# Reading a Nanobody Interface on a DUF3127 Domain

## The chemical problem

The target is a bacterial DUF3127 domain-containing protein, and the binder is a nanobody, a single antibody domain that reaches its target mainly through three loops, CDR1, CDR2 and CDR3. Every structure and every verdict on binding here is computed; none is measured.

Target sequence: MKILGRIAEIKGSQQVSDTFRKRSFVVEYAENPQFPEYISFELIQDRCELLDSFQPGQEVEVSFNLKGRKWVNPEGETKYFNSLQAWRIEVPNNNGEQMPAIESSTSANNSMNDEDDLPF

Starting nanobody sequence: QVQLQESGGGSVQAGGSLRLSCVASGSVSNIYFMDWYRQAPGKQRELVAGISKYLNPFYGDFVKGRFTISRDNAKNTVYLQMDSLKPEDTAVYYCAAIELRRGAGDRTYWGHGTQVTVSS

Here is the predicted structure of the unmutated complex.
């Protein structure tokens, strides 16, 4: 599944257990600009590092899977947990072209105004 | 700057095995992830498996333990061992190399793809 939106927030990596880490980020999704939706996504393990290439305010396409699990507590009650697991984050492109990617451009890094668009 | 060469595709009967290889050449020192994607006719491209430079794998949900990704950093090569193949695994399999760039969007290099065909 894939959506187009603007990064609203990037959270820090979270070590959940000795062998599991995750990183959440929020995308503003607005088919109607007057009624934006704020969608939380998770990256897991080394995929958390994909967010190092992005910053809040940046327009992105997010590829993800719907994740759900069932858990039965000790009292026999069934609980359901849903998440949106991202596996790819891309800069939207004008023509769907891949390599050699225009997104390798250094203009995002070189402007003095890039601080507002790109974290440093 | 990075060229990817896939090999190991072909035809196999259901229940069979194939091993895909992808060799990266050129400016390979900055490659963080090496991934396998697949695309069947009329379907969207999907992540099969990926592996970081620290050899930590990530698998798509449909893999269910049937596929194993590995990476040899000395040879800049990623492997996909595909076991218990099913007709629904029929697709073009693409190697991708991902270079992370802080605040600039990542850079992804794509191979040309290798056909995998699983007959029932």
């Amino acid at each position: 599944m894939k959506i187009l939106g603007r990064i609203a927030e990037i959270k820090g990596s979270q070590q959940v257990s000795d062998t599991f880490r995750k990183r959440s980020f929020v995308v503003e999704y607005a088919e109607n600009p007057q009624f934006p939706e704020y969608i939380s996504f998770e990256l897991i393990q080394d995929r958390c590092e994909l967010l190092d290439s992005f910053q809040p305010g940046q327009e992105v396409e997010v590829s993800f899977n719907l994740k759900g699990r069932k858990w039965v507590n000790p009292e026999g009650e069934t609980k359901y947990f849903n998440s949106l697991q991202a596996w790819r984050i891309e800069v939207p492109n004008n023509n769907g072209e891949q390599m050699p990617a225009i997104e390798s451009s250094t203009s995002a890094n070189n402007s003095m105004n890039d601080e507002d668009d790109l974290p440093f | 700057q990075v060229q990817l060469q896939e090999s190991g595709g072909g035809s196999v009967q259901a229940g069979g095995s194939l091993r895909l290889s992808c060799v990266a050449s050129g400016s390979v020192s900055n490659i963080y992830f090496m991934d396998w994607y697949r695309q069947a006719p009329g379907k969207q491209r999907e992540l099969v498996a990926g592996i970081s430079k620290y050899l930590n794998p990530f698998y798509g949900d449909f893999v269910k333990g049937r596929f194993t990704i590995s990476r040899d950093n000395a040879k800049n090569t990623v492997y996909l061992q595909m076991d218990s193949l099913k007709p629904e695994d029929t697709a073009v399999y693409y190697c991708a190399a991902i270079e992370l760039r802080r605040g600039a969007g990542d850079r992804t290099y794509w191979g040309h793809g290798t056909q995998v065909t699983v007959s029932s």

Residues are numbered sequentially along each chain as shown, so nanobody positions do not follow an antibody numbering scheme.

The site on the target poses a mixed problem. A helix presents acidic D46 and E49 beside basic R47, with greasy L50 close by. Next to it lie S53 and F54, and then strands carrying W87, R88 and I89. A binder has to answer charge with opposite charge, cover the greasy patches, and satisfy polar groups, all within one small surface.

The starting nanobody already does some of this. In CDR1, its D35 forms a salt bridge with the target's R47, and F33 packs against D46, R47 and L50. In CDR2, S52 and N56 hydrogen-bond to D46, while F58 covers I44, R47, Q85 and W87. In CDR3, the backbones of A104 and G105 pair with the backbone of S53, and T108 hydrogen-bonds to R88. Each step below replaces one or two binder residues in the best design so far, called the parent.

## Step 1: G105P/D106N

Both replacements sit side by side in CDR3. After G105P/D106N, the binder is predicted to show a loss in affinity relative to the parent, so the parent stays.

In the parent, G105 makes a backbone-to-backbone hydrogen bond with the target's S53, and D106 only grazes L50, S53, F54 and I89. The variant's modelled pose is too uncertain to read new contacts from. Proline is stiffer than glycine and has less backbone hydrogen-bonding capacity, so it may disturb the pairing with S53. The share owed to D106N cannot be separated.

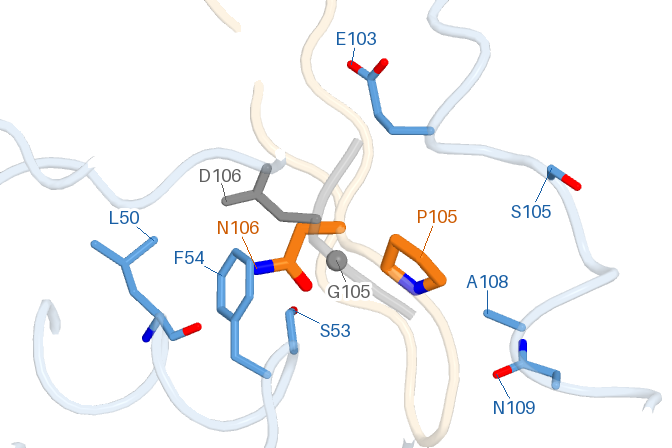
Close-up of G105P and D106N laid onto the parent's pose, with old side chains gray, new ones orange, and target residues including L50, S53 and F54 blue. Here and below, any dashes link polar atoms that lie close in one sampled model; the text goes by what most predictions agree on, which may be fewer bonds.

## Step 2: Y54R/A104L

Y54 lies in CDR2 and A104 in CDR3. The log line for Y54R/A104L reads: binder likely tighter than the parent, by prediction. Both replacements carry forward.

Y54 has only a glancing contact with the target's D46. R54 forms a salt bridge with D46, although it also comes near R21, another positive charge. L104 keeps the backbone hydrogen bond to S53 that A104 makes. The binding pose shifts too, and Y32 gains a hydrogen bond to E49. The new pairing of opposite charges is a plausible source of the gain, but the two replacements arrive together and neither can claim it alone.

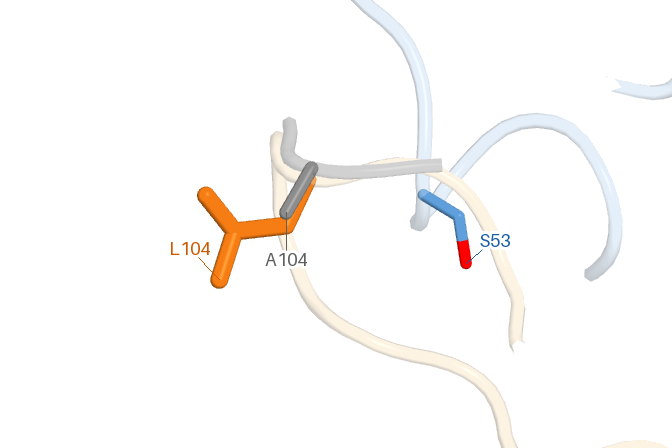
Close-up of A104L, with the old binder laid onto the new pose and the target's S53 drawn.

## Step 3: G105P/D106A

This pair returns to the same two CDR3 neighbors, now with alanine at 106. A quick pass on G105P/D106A: it seems to hurt binding, with a large predicted loss. The parent stays.

G105 again starts with its backbone bond to S53, and D106 with light contacts around L50, S53, F54 and I89. The new pose is not reliable enough to say what replaces them. Proline's stiffness is again a reasonable suspect, while alanine offers only a small side chain to a site with greasy residues to cover.

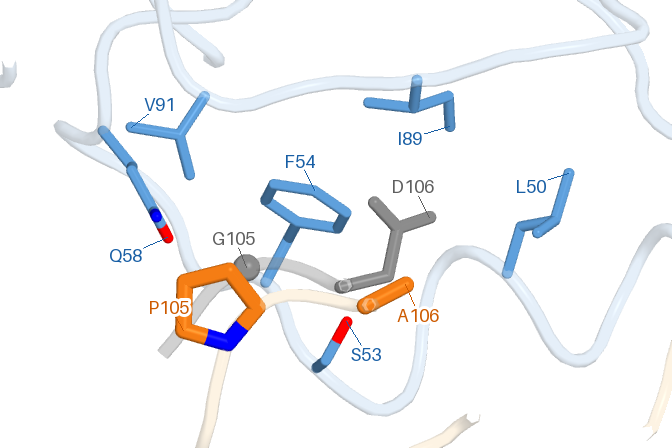
Close-up of G105P and D106A, with the target's L50, S53, F54, Q58, I89 and V91 drawn.

## Step 4: S52Q

S52 sits in CDR2, facing the target's helix. The S52Q variant is predicted to lose affinity for the target, and by a wide margin. The parent stays.

S52 is small, and it both hydrogen-bonds to D46 and packs against it. Glutamine is also polar, so hydrogen bonding remains possible in principle, but its side chain is considerably longer. The likely difficulty is size: a short side chain suits this close contact, and a longer one may not fit. The variant's pose is too uncertain to confirm that.

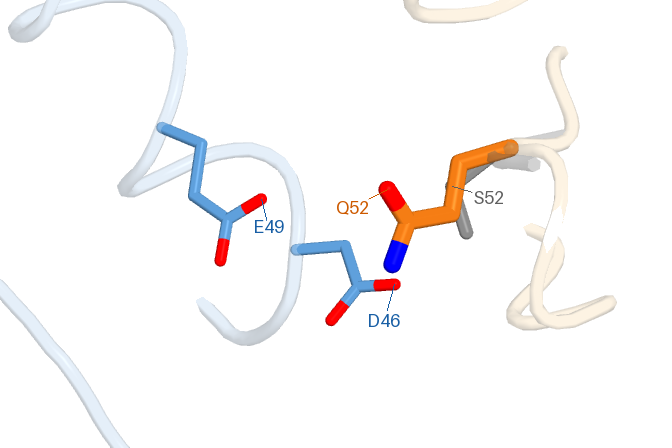
Close-up of S52Q laid onto the parent's pose, with the target's D46 and E49 drawn.

## Step 5: G50R/R102K

G50 belongs to CDR2 and R102 to CDR3. The sequence containing G50R/R102K is modelled as binding the target far more loosely, so the parent stays.

G50 lightly touches the target's R47, and R102 lightly touches D52 and S53. The first replacement brings a large positive side chain to a spot beside a positive target residue, where repulsion would be expected. The second keeps its positive charge and looks the milder change on paper. Still, no trustworthy pose is available, and nothing here tests either replacement alone.

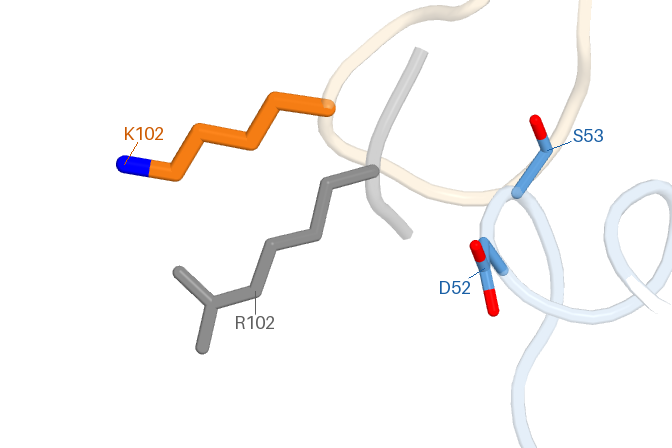
Close-up of R102K laid onto the parent's pose, with the target's D52 and S53 drawn.

## Step 6: F33I/D106H

F33 is in CDR1 and D106 in CDR3. For binding to the target, F33I/D106H is predicted to be inconsequential, and the parent is kept.

Parity hides a good deal of movement. I33 still packs against R47 and L50 but gives up F33's contact with D46. H106 does more than D106: it packs against L50, F54 and I89, and hydrogen-bonds to the backbone of I89. The pose also shifts. One reading is that a gain at 106 offsets a cost at 33, but the pair alone cannot prove it.

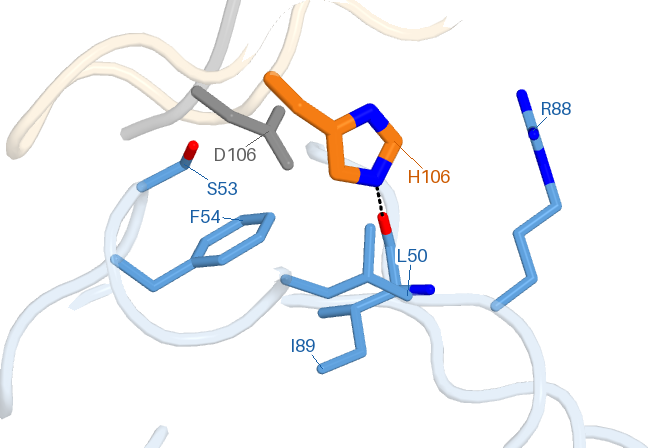
Close-up of D106H, with the target's L50, S53, F54, R88 and I89 drawn.

## Step 7: R107I

R107 is in CDR3, where it rests against D117 of the target. After R107I, the binder is expected to show parity in affinity with the parent, which stays in place.

The replacement trades a positive side chain for a greasy one, and I107 makes no lasting contact with the target. Losing a contact between opposite charges might be expected to cost something, yet none appears in the prediction. The simplest inference is that the contact with D117 contributes little.

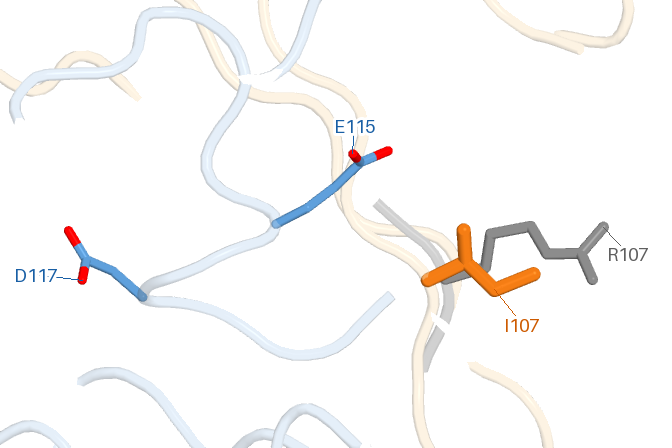
Close-up of R107I, with the target's E115 and D117 drawn.

## Step 8: R54Y/G103Q

R54Y restores the starting residue in CDR2, and G103Q alters CDR3. The log line for R54Y/G103Q: binder likely looser than the parent, by prediction. The parent stays.

Y54 only brushes D46, so the salt bridge made by R54 is gone. G103 loses its backbone hydrogen bond to S53, and Q103 merely grazes that residue. As the pose shifts, Y32's bond to E49 and L104's backbone bond to S53 disappear as well. The loss agrees with a useful charge pairing at 54, but the change at 103 shares the blame.

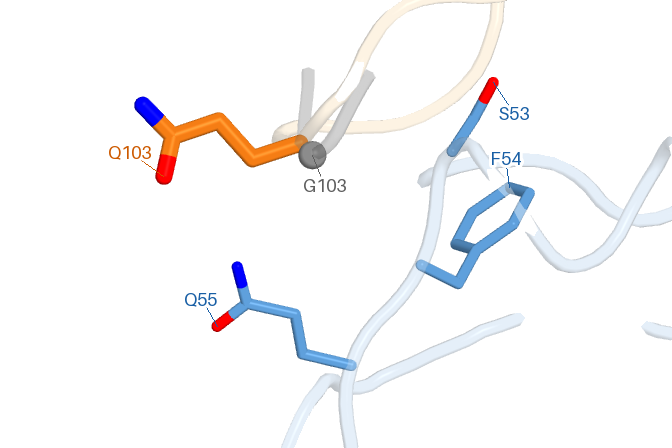
Close-up of G103Q, with the target's S53, F54 and Q55 drawn.

## Step 9: D106Y

This single replacement is in CDR3. A quick pass on D106Y: it seems to help binding, with a large predicted gain. It becomes part of the new parent.

D106 is acidic and has only slight contact with its surroundings. Y106 packs against L50, S53, F54, R88 and I89, and hydrogen-bonds to the backbone of I89. A large aromatic side chain with a polar group suits a pocket that mixes greasy residues with polar ones, which probably explains much of the gain. The pose also shifts, and D61 gains contacts with N65.

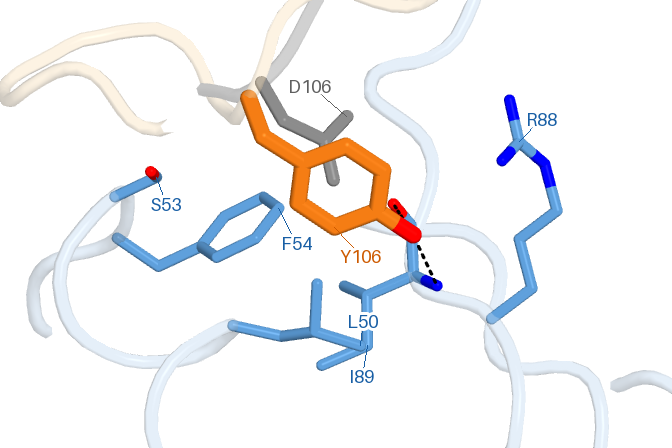
Close-up of D106Y, with the target's L50, S53, F54, R88 and I89 drawn.

## Step 10: E99I/G103S

Both positions are in CDR3. The E99I/G103S variant is predicted to lose much of its affinity for the target. The parent stays.

E99 has no steady contact with the target, while G103 now makes a backbone hydrogen bond to Q58. Nothing in those contacts accounts for so large a drop, and the variant's pose is too uncertain to help. The cause remains open.

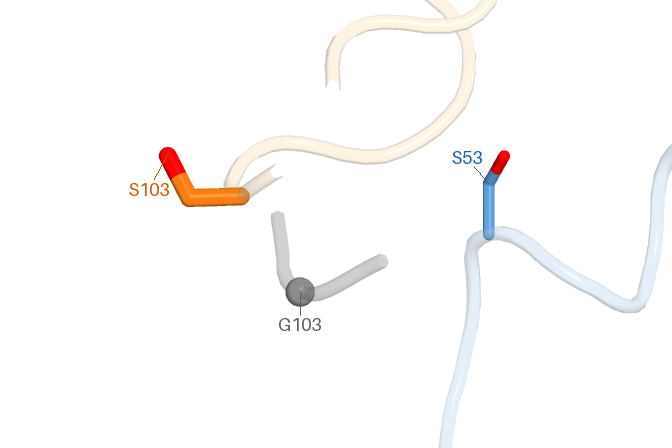
Close-up of G103S laid onto the parent's pose, with the target's S53 drawn.

## Step 11: Y106N

Position 106 in CDR3 is now tested with a smaller polar residue. The sequence containing Y106N is modelled as binding the target more loosely, so Y106 stays in the parent.

N106 keeps a hydrogen bond to the backbone of I89, gains one to S53 and still packs against F54. It loses the packing against L50, R88 and I89. Since hydrogen bonding survives while packing shrinks, the aromatic bulk of tyrosine appears to matter in its own right.

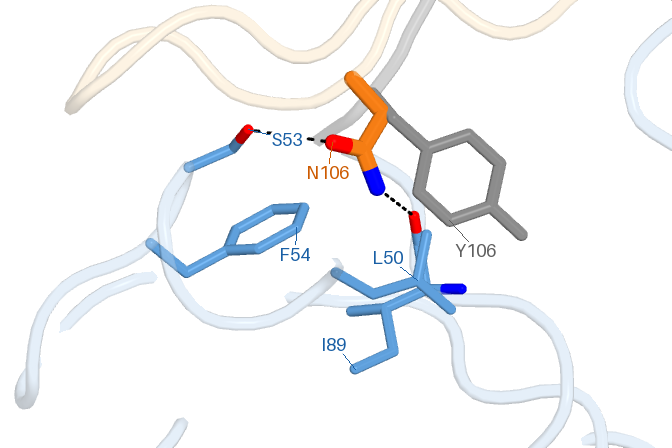
Close-up of Y106N, with the old binder laid onto the new pose and the target's L50, S53, F54 and I89 drawn.

## Step 12: Y32P/G103S

Y32 is in CDR1, and G103 is in CDR3. For binding to the target, Y32P/G103S is predicted to be beneficial, and both replacements join the parent.

The contacts do not obviously explain this. Y32 gives up its hydrogen bond and packing with E49, and P32 has no steady contact. G103 loses its backbone bond to Q58, and S103 only skims S53 and Q55. In partial return, F33 now packs against E49. The result does show that G103S can sit in an improved design, which casts more suspicion on E99I in step 10, though the partner replacements differ.

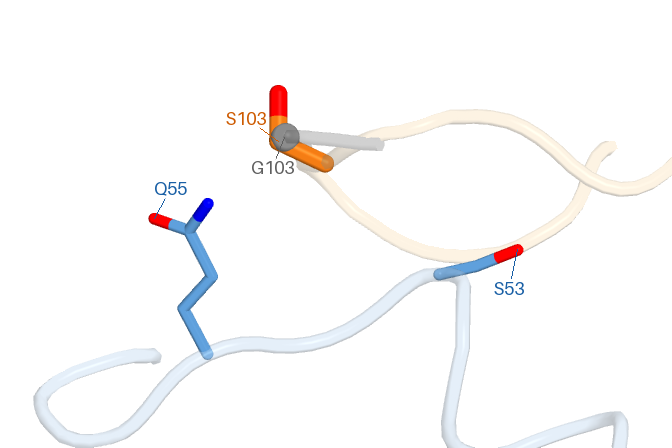
Close-up of G103S, with the target's S53 and Q55 drawn.

## Step 13: Y106S/T108Q

Both replacements fall near the end of CDR3. After Y106S/T108Q, the binder is predicted to show a large loss in affinity relative to the parent, which stays.

S106 keeps the hydrogen bond to the backbone of I89 but loses all of tyrosine's packing on L50, F54 and I89. Q108 packs against R88 and E90 but no longer hydrogen-bonds to R88. The missing aromatic bulk is a likely contributor, alongside an unknown share from position 108.

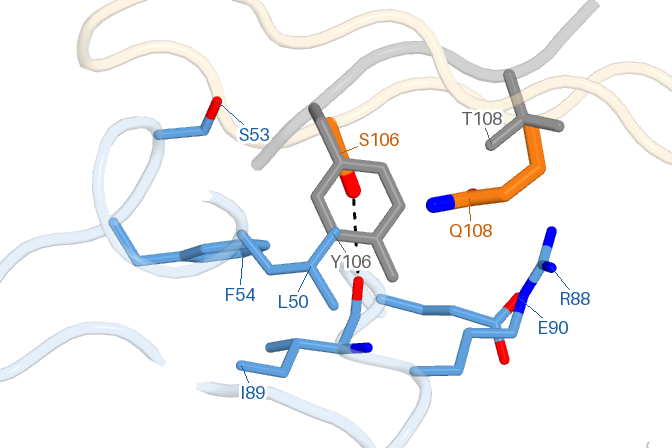
Close-up of Y106S and T108Q, with the target's L50, S53, F54, R88, I89 and E90 drawn.

## Step 14: G105P/Y106I

The same CDR3 neighbors change again, this time with a greasy residue at 106. The log line for G105P/Y106I: binder likely far looser than the parent, by prediction. The parent stays.

P105 packs against V91 but loses the backbone bond to S53, and L104's matching bond goes too. I106 packs only against F54 and has no polar group with which to replace tyrosine's bond to the backbone of I89. Greasiness alone therefore seems a poor substitute for tyrosine, though proline clouds the comparison.

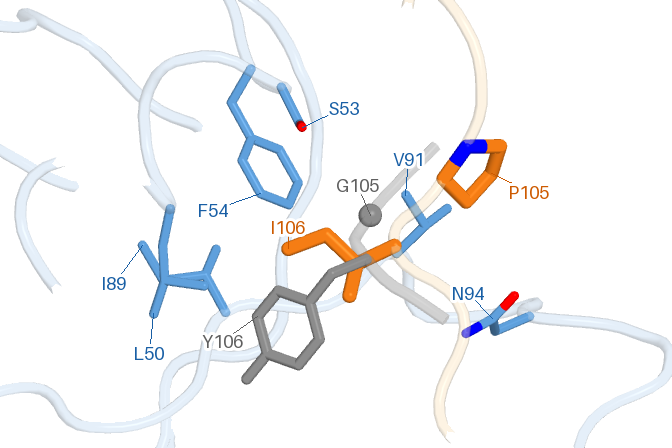
Close-up of G105P and Y106I, with the old binder laid onto the new pose and target residues including L50, S53, F54 and I89 drawn.

## Step 15: G105P

Here the CDR3 proline stands alone. A quick pass on G105P: it seems to hurt binding, as a plain predicted loss. G105 stays in the parent.

P105 gains packing against F54 and V91, but the backbone hydrogen bonds from 105 and 104 to S53 are both lost. The extra greasy contact evidently does not compensate in the prediction. Because this loss is smaller than the one in step 14, Y106I probably adds harm of its own.

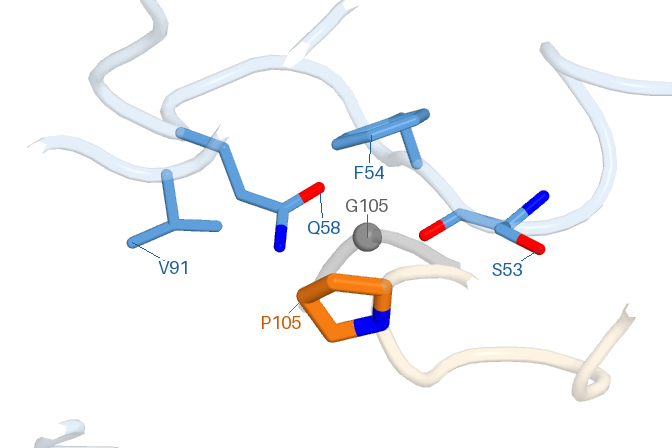
Close-up of G105P, with the target's S53, F54, Q58 and V91 drawn.

## Step 16: N56S/F58Y

Both positions are in CDR2. The N56S/F58Y variant is predicted to keep the affinity of the parent, so the parent is retained.

S56 still packs against D46 but loses N56's hydrogen bond to the backbone of D46. Y58 keeps all of F58's packing, on I44, R47, Q85 and W87, and adds a hydrogen bond to Q85. One polar contact lost and another gained may roughly cancel.

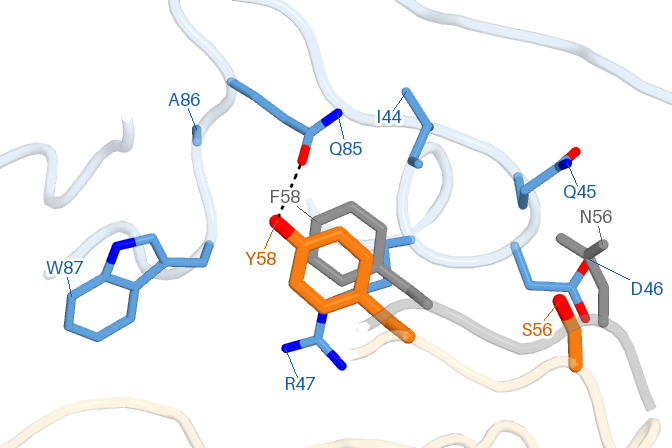
Close-up of N56S and F58Y, with target residues including I44, D46, R47, Q85 and W87 drawn.

## The resulting design

The best design overall is the parent that emerges from step 12. It carries Y32P, Y54R, G103S, A104L and D106Y, and is predicted to bind far more tightly than the starting nanobody.

Final nanobody sequence: QVQLQESGGGSVQAGGSLRLSCVASGSVSNIPFMDWYRQAPGKQRELVAGISKRLNPFYGDFVKGRFTISRDNAKNTVYLQMDSLKPEDTAVYYCAAIELRRSLGYRTYWGHGTQVTVSS

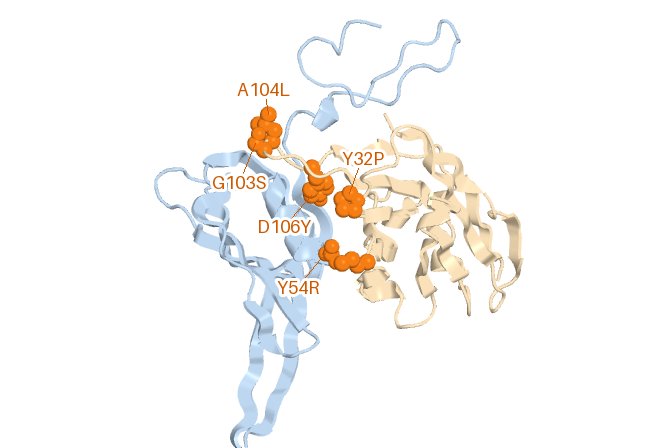
The whole final complex, with the target pale blue, the binder pale orange, and the side chains that differ from the start shown as orange spheres.

## What this target wants from a binder

The predictions favor a large aromatic residue with a polar group at position 106, facing L50, F54 and I89. Tyrosine gives the clearest single gain. Asparagine keeps the hydrogen bonding but loses packing and ranks lower; serine and isoleucine also fare badly, though each is tested with a partner.

Beside it, they favor glycine at 105, where the backbone can pair with S53. Proline lowers the prediction alone and in every pair tried.

Facing the acidic helix, they favor a small polar residue at 52, since serine outperforms the longer glutamine beside D46. A positive residue at 54 is also supported, because arginine can pair with D46 and, in the final design, E49. That support is softer, as position 54 never changes alone. A positive residue at 50, close to R47, looks risky for the same charge-based reason, with the same caveat.

An aromatic residue at 58 covers W87 and its neighbors, and phenylalanine and tyrosine both appear workable. D35 paired with R47, D61 paired with K67, and the packing of Y37 and L47 on W87 persist in the final design, but are never tested by replacement.

The broader lesson is to weigh contacts rather than count them. Losing R107's contact with D117 costs nothing in the prediction, and Y32P/G103S improves it despite giving up visible contacts.